The target is a ferredoxin from Actinomycetes, with the sequence MKFVVNLDLCESYGICAFTTPDQFELRDDGQLVFRDEAESEYVSPDLDPDAARGAQTAADACPLQAIRMVS

The starting design is a 91-residue helical minibinder, with the sequence SNNRRSEKKIIKKFEKMVKIMKKKAKSKKEKLKARNALKHLKKIKKLYEENVPHEEFKKHTKAMVTLLRYAAPDLFSEAQLEEILAIVNAN

Co-folded model of the target and the binder:
């Protein structure tokens, strides 16, 4: 299972980093570090069960629904 | 106009909460959280000034409440956050 971040939808509230800091990190400018690797979508590596549960928490909390879980 | 009064009231509440976050932020992580909160408060104020539809304002209000809940859980009670949600949802 992986998470995907739609960086076009993300408005950089930072909630994902506040709830799930092991998976989501903000740069000093408040933007997701994933923007260094991708412009439109960031796709995670395969996640172990604990990491997948944490990513699901971030996905549920994201006000823009910019994070989705995929198999 | 009733929505405008409610929206202005919500903005005033957010201003006070962000001011507290800025005053109490000491660590790098806390300062980043306060900066993000201020950034999104400014966006909400701009939406109000542009007189966007209330449903758009409500969407951003709910997002701001979620930010405050997770960024500063020790500073703001659920009662304070639920009060803001009740105001925005009343219309």

The site on the target combines helical residues, including I15, A17, F18, T19 and A61, with loops bearing E11 to G14, L26 to Q31, P63 and L64. It offers a largely hydrophobic patch bordered by the acidic E11, D28 and D29. All structures and changes in binding described here are computed predictions, not experimental observations.

The binder starts with two helices against this site. On helix 2, K28 forms a salt bridge with target D28, while R35 and N36 make hydrogen bonds to the target's backbone. L32, K33 and H40 rest against target L26, F18 and Y13, respectively. On helix 3, A63, T66, L67, Y70 and A71 cover the hydrophobic patch. Each trial modifies the best design so far, called the current lead, and substitutions always refer to the binder.

Trial 1 sets L32->F against the starting design, and the predicted advantage goes to the starting design. The leucine lies against target L26, whereas the phenylalanine variant cannot be placed on the target with confidence. A rigid ring may fit this spot less well than a branched aliphatic chain.

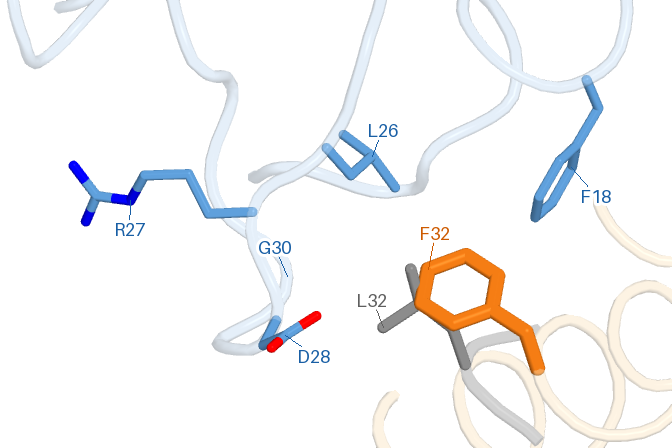
L32->F near target L26, R27 and D28, with the old side chain gray, the new one orange and target residues blue. Each close-up shows one of several predicted models, with close polar atoms joined by dashes; the description keeps to bonds found in a majority of the models.

In trial 2, with R35->E, A63->V and A71->G present, predicted binding is greatly diminished. No reliable pose emerges. Glutamate cannot replace the arginine's hydrogen bond to the backbone of target D28, valine adds bulk against target Y13 and P63, and glycine removes the methyl group that meets target F18. Any of these could contribute.

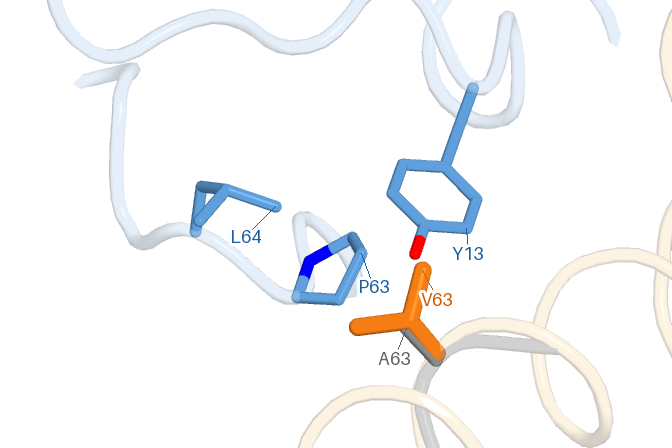
A63->V laid onto the earlier pose, beside target Y13, P63 and L64.

For trial 3, the model's reading of K33->F is a probable loss in affinity. The lysine packs against target F18, and the variant's position is uncertain. Pairing two aromatic rings can look attractive, but a flexible chain may lie along this one more easily.

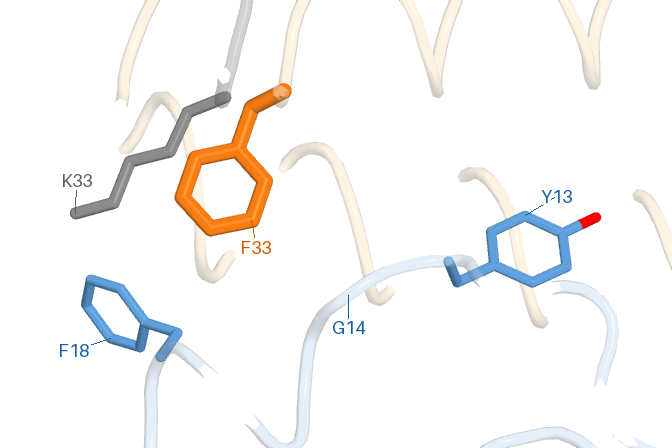
K33->F with target Y13, G14 and F18.

Once L67->K and Y70->L are made in trial 4, the binder is predicted to hold the target far more loosely. L67 sits among target Y13, I15 and F18, and Y70 covers target I15, T19 and A61. The variant has no dependable pose, plausibly because it both puts a charge in the hydrophobic patch and removes a broad ring.

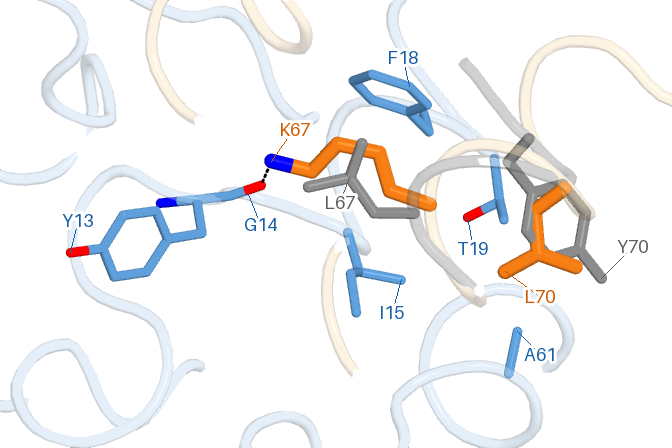
L67->K and Y70->L near target Y13, I15, F18, T19 and A61.

Carrying K28->R, K29->R and A63->G in trial 5, the binder is expected to bind more readily, and this variant becomes the current lead. Binder R28 keeps the salt bridge to target D28. Binder R29 donates a hydrogen bond to the backbone of target A17, where the lysine had no lasting contact. On helix 3, G63 only grazes target Y13, I15 and P63. The added bond and the extra room may both help, but their effects cannot be separated.

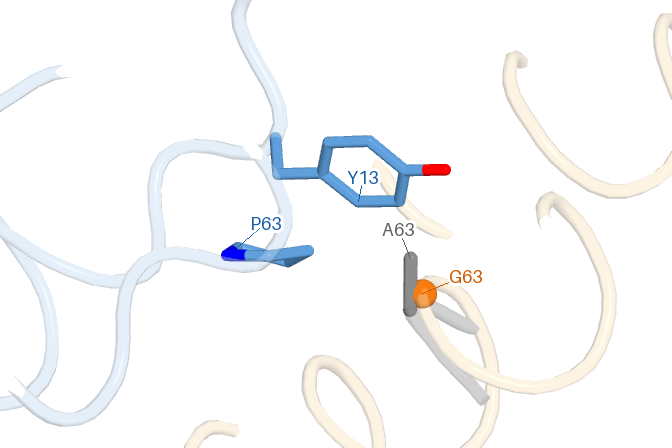
A63->G beside target Y13 and P63.

Trial 6 compares R29->K, H40->L and G63->A with the current lead, which holds a large predicted advantage. The bond to target A17 disappears, L40 still packs against target Y13, and the restored alanine meets target P63. Binder N36, K39 and K43 gain contact with target Y13, but L67 loses it, and Y70 leaves target I15 and A61. The shift appears to cost helix 3 some of its hydrophobic packing.

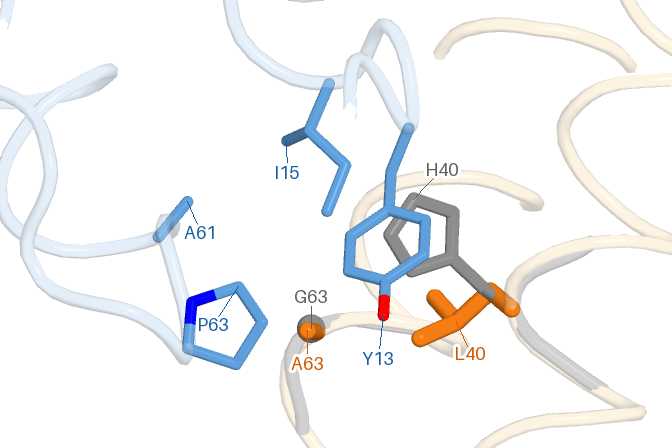
H40->L and G63->A near target Y13, I15 and P63, with the old binder laid onto the new pose.

With L32->W in trial 7, modelled binding falls sharply. In the current lead, the leucine just brushes target L26, R27 and D28, and the tryptophan variant finds no convincing pose. Light contact, it seems, need not mean space for a larger residue.

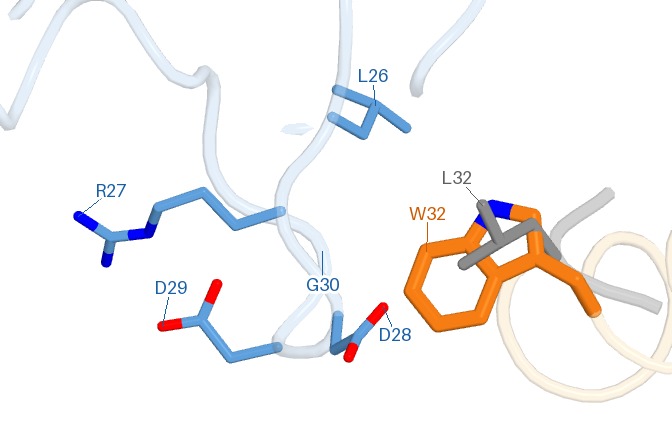
L32->W beside the target loop from L26 to G30.

The prediction for K59->R in trial 8 is a probable gain in affinity, and the substitution joins the current lead. The lysine on helix 3 has no persistent partner, but the arginine forms a salt bridge with target E11. Its longer reach and guanidinium group, well suited to pairing with a carboxylate, likely explain the gain. Binder H40 also acquires a hydrogen bond to the backbone of target S12.

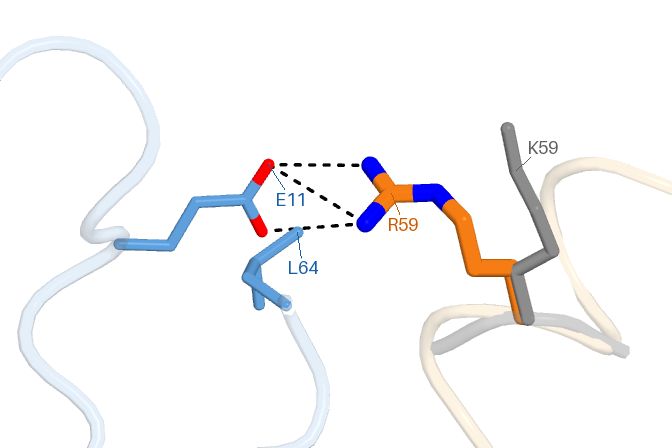
K59->R with target E11 and L64.

Once trial 9 introduces K33->Q, R35->H and L67->F, the computed binding is much looser. These substitutions alter the contact with target F18, shorten a hydrogen-bond donor at the acidic loop and put a ring where leucine fits among target Y13, I15 and F18. With no trustworthy pose, the cause remains unresolved.

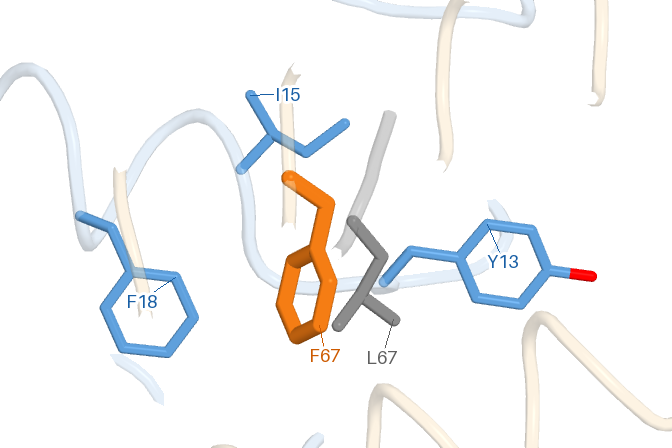
L67->F among target Y13, I15 and F18.

Given N2->R and K13->L in trial 10, the binder is predicted to engage the target more readily, and both pass into the current lead. These positions lie on helix 1 and make no steady contact with the target before or after, so the contacts do not explain the gain.

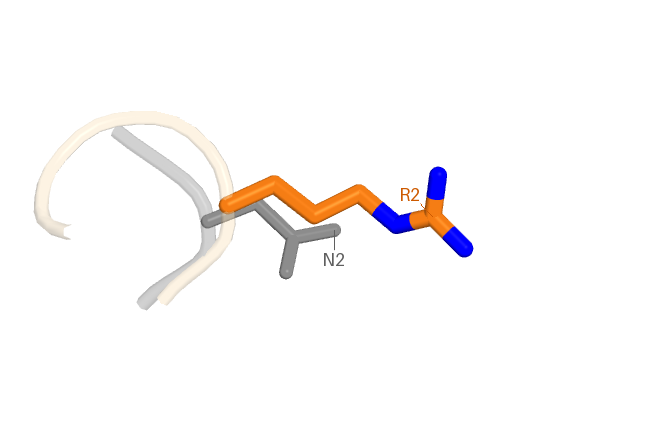
N2->R, with no target residue close enough to be drawn.

In trial 11, K33->Y, R35->E and R59->K face the current lead, and the prediction strongly favors the lead. There, K33 rests on target F18, R35 now lies against target D29 and bonds to its backbone, and R59 pairs with target E11. The variant cannot be positioned reliably. Charge repulsion at the acidic loop and the return of the previously unpaired lysine are both plausible costs.

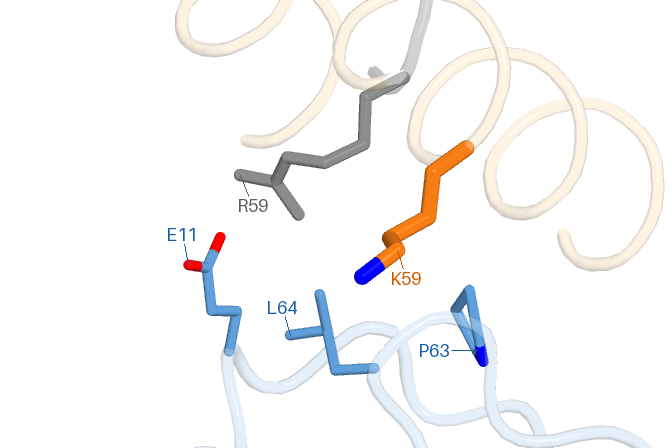
R59->K near target E11, P63 and L64.

In the presence of G63->R, trial 12 shows greatly diminished predicted binding. Where glycine scarcely meets the target, arginine packs against target Y13, P63 and L64 and forms a salt bridge with target E11. However, binder R59 loses its own bridge to that glutamate, and T66 loses contact with target P63. New contacts can displace existing ones, and this position appears to suit a minimal residue.

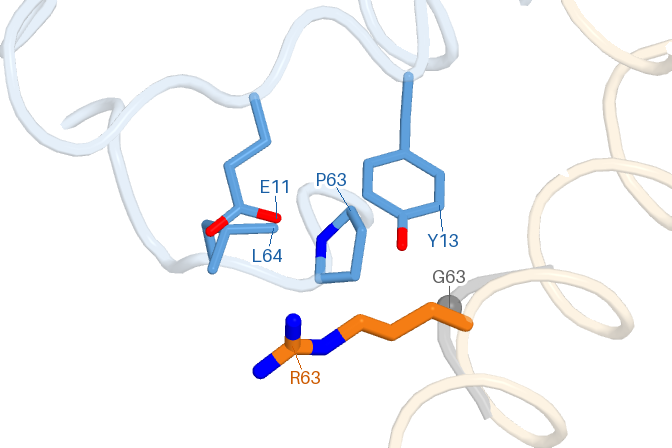
G63->R with target E11, Y13, P63 and L64.

Trial 13, with R35->E, N36->Q and L67->G, reads as a probable large loss in modelled affinity. No pose is well supported. The variant brings a negative charge toward target D29, lengthens the amide that bonds to the backbone of target S12 and Y13, and strips a side chain from the hydrophobic patch. None of these effects is isolated.

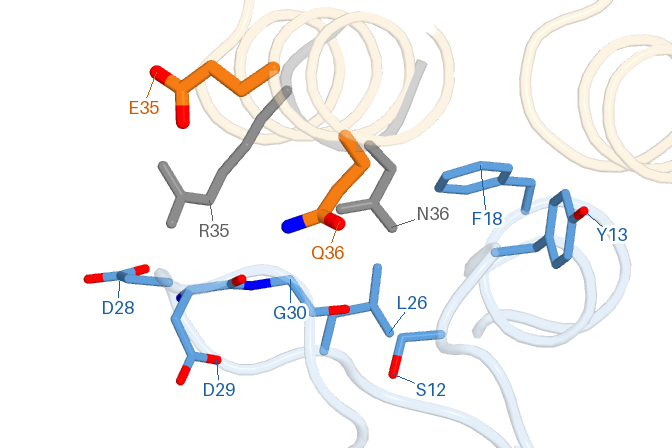
N36->Q and R35->E laid onto the earlier pose, near target S12, Y13, D28 and D29.

Once Y70->M is in place in trial 14, the binder is expected to bind far less tightly. The tyrosine spans target I15, T19 and A61, while the methionine variant has no clear placement. Hydrophobic character alone seems insufficient, perhaps because a thin, flexible chain cannot cover the same surface.

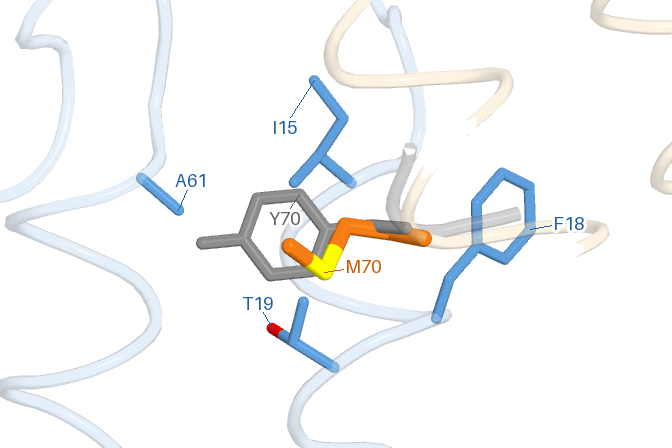
Y70->M with target I15, F18, T19 and A61.

Bearing N36->H and R59->N in trial 15, the binder is predicted to bind much less readily. The histidine keeps the hydrogen bonds to the backbone of target S12 and Y13 and adds packing against target F18, L26 and G30. The short, neutral N59 gives up the bridge to target E11 and only skims target Y13. Losing that bridge is a likely cost, although the histidine may also contribute.

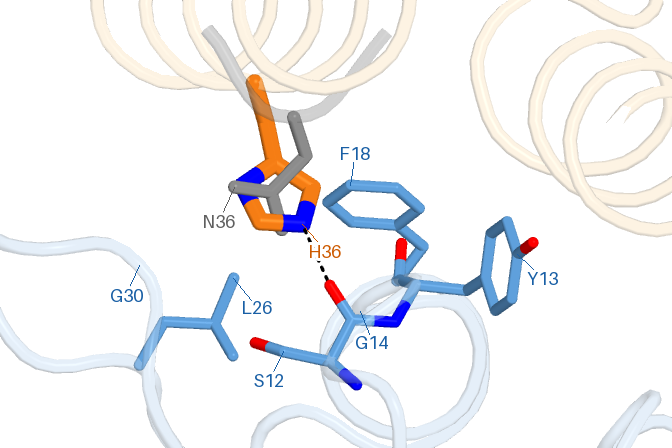
N36->H near target S12, Y13, F18, L26 and G30.

Trial 16 weighs Y70->Q against the current lead, and the computed advantage lies heavily with the lead. Glutamine contacts target F18 and T19 but leaves target I15 and A61. Binder N36 gains contact with target F18, and K39 with target E11 and Y13. Meanwhile, binder R29, R59 and T66 lose their holds on target A17, E11 and P63, respectively. The ring thus appears to help set the pose of the whole interface.

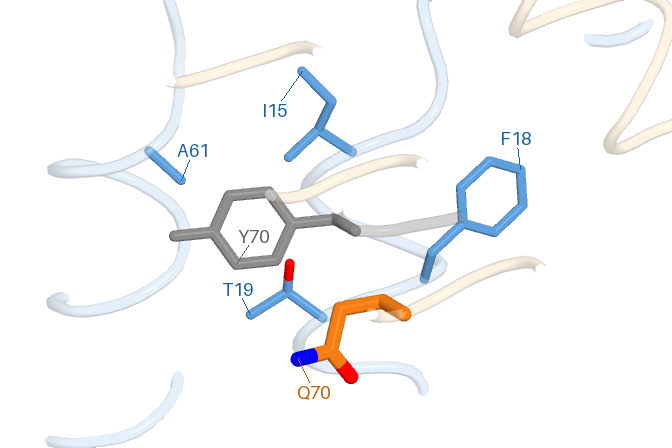
Y70->Q with target I15, F18, T19 and A61.

With R35->E and Y70->F in trial 17, predicted binding is diminished. Phenylalanine preserves the packing against target I15, T19 and A61. Glutamate loses the arginine's contacts with target D29, whose backbone bonds to binder K39 instead. The loss is smaller than with methionine or glutamine at position 70, suggesting that the ring matters more than its hydroxyl. The charge reversal may account for the decline, but it is not tested alone.

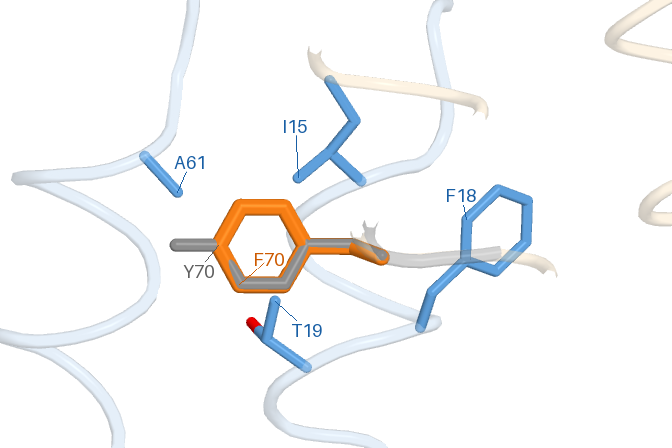
Y70->F with target I15, F18, T19 and A61.

For M64->K in trial 18, the model indicates a probable large loss in affinity. The methionine on helix 3 makes only glancing contact with target Y13, and the variant's pose is unresolved. So small a contact explains little, though a charge here might disturb the binder's own packing.

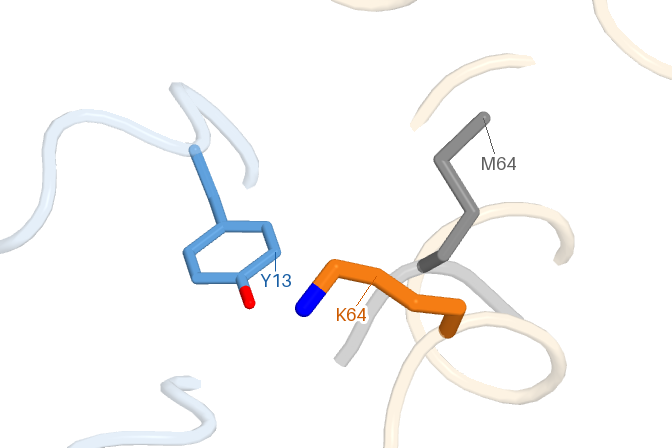
M64->K laid onto the earlier pose, beside target Y13.

Once L32->H is made in trial 19, predicted binding is far weaker. The leucine now packs against target D28, and the histidine variant yields no credible pose. Together with phenylalanine and tryptophan, this suggests that rings fit poorly here, whether polar or not.

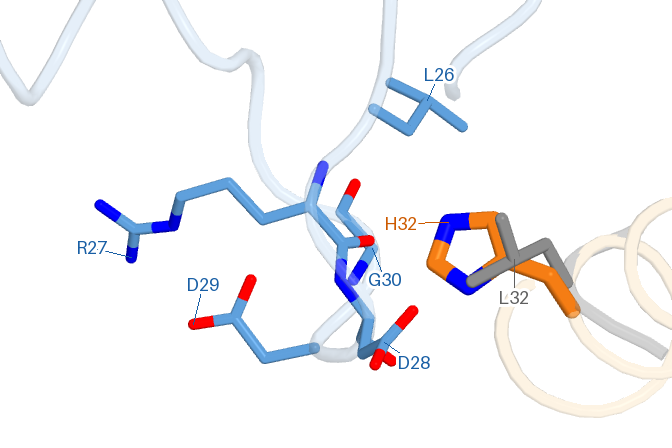
L32->H laid onto the earlier pose, beside the target loop from L26 to G30.

The best design overall is the one from trial 10, which combines N2->R, K13->L, K28->R, K29->R, K59->R and A63->G. It has a confidently modelled interface and is predicted to bind far better than the starting design. Its sequence is SRNRRSEKKIIKLFEKMVKIMKKKAKSRREKLKARNALKHLKKIKKLYEENVPHEEFKRHTKGMVTLLRYAAPDLFSEAQLEEILAIVNAN

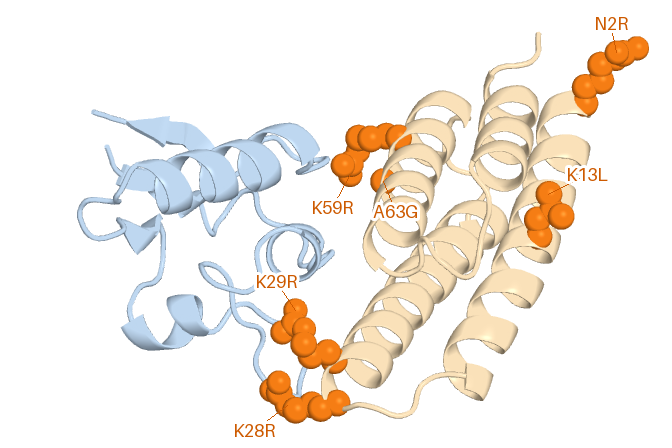
The whole final complex, with the target pale blue, the binder pale orange and side chains that differ from the start as orange spheres.

For this target, the predictions favor a closely fitted hydrophobic center on helix 3. Binder L67 lies against target Y13, I15 and F18, flanked by T66 and A71, and an aromatic ring at position 70, with tyrosine the best supported, covers target I15, T19 and A61. Position 63 does best in designs with glycine. On helix 2, leucine at 32 and lysine at 33 are preferred, while N36 and H40 bond to the backbone around target S12.

Around this center, the predictions favor arginines: binder R59 pairs with target E11, binder R28 with target D28, and binder R35 and R29 with the backbone of target D29 and A17, respectively. Only R59 is supported by a single substitution. The changes to avoid are rings at binder positions 32 and 33, bulk at 63, lysine at 64 and loss of the ring at 70. Glutamate at 35 and replacements for L67 also look unfavorable, although both are tested only in combination with other substitutions.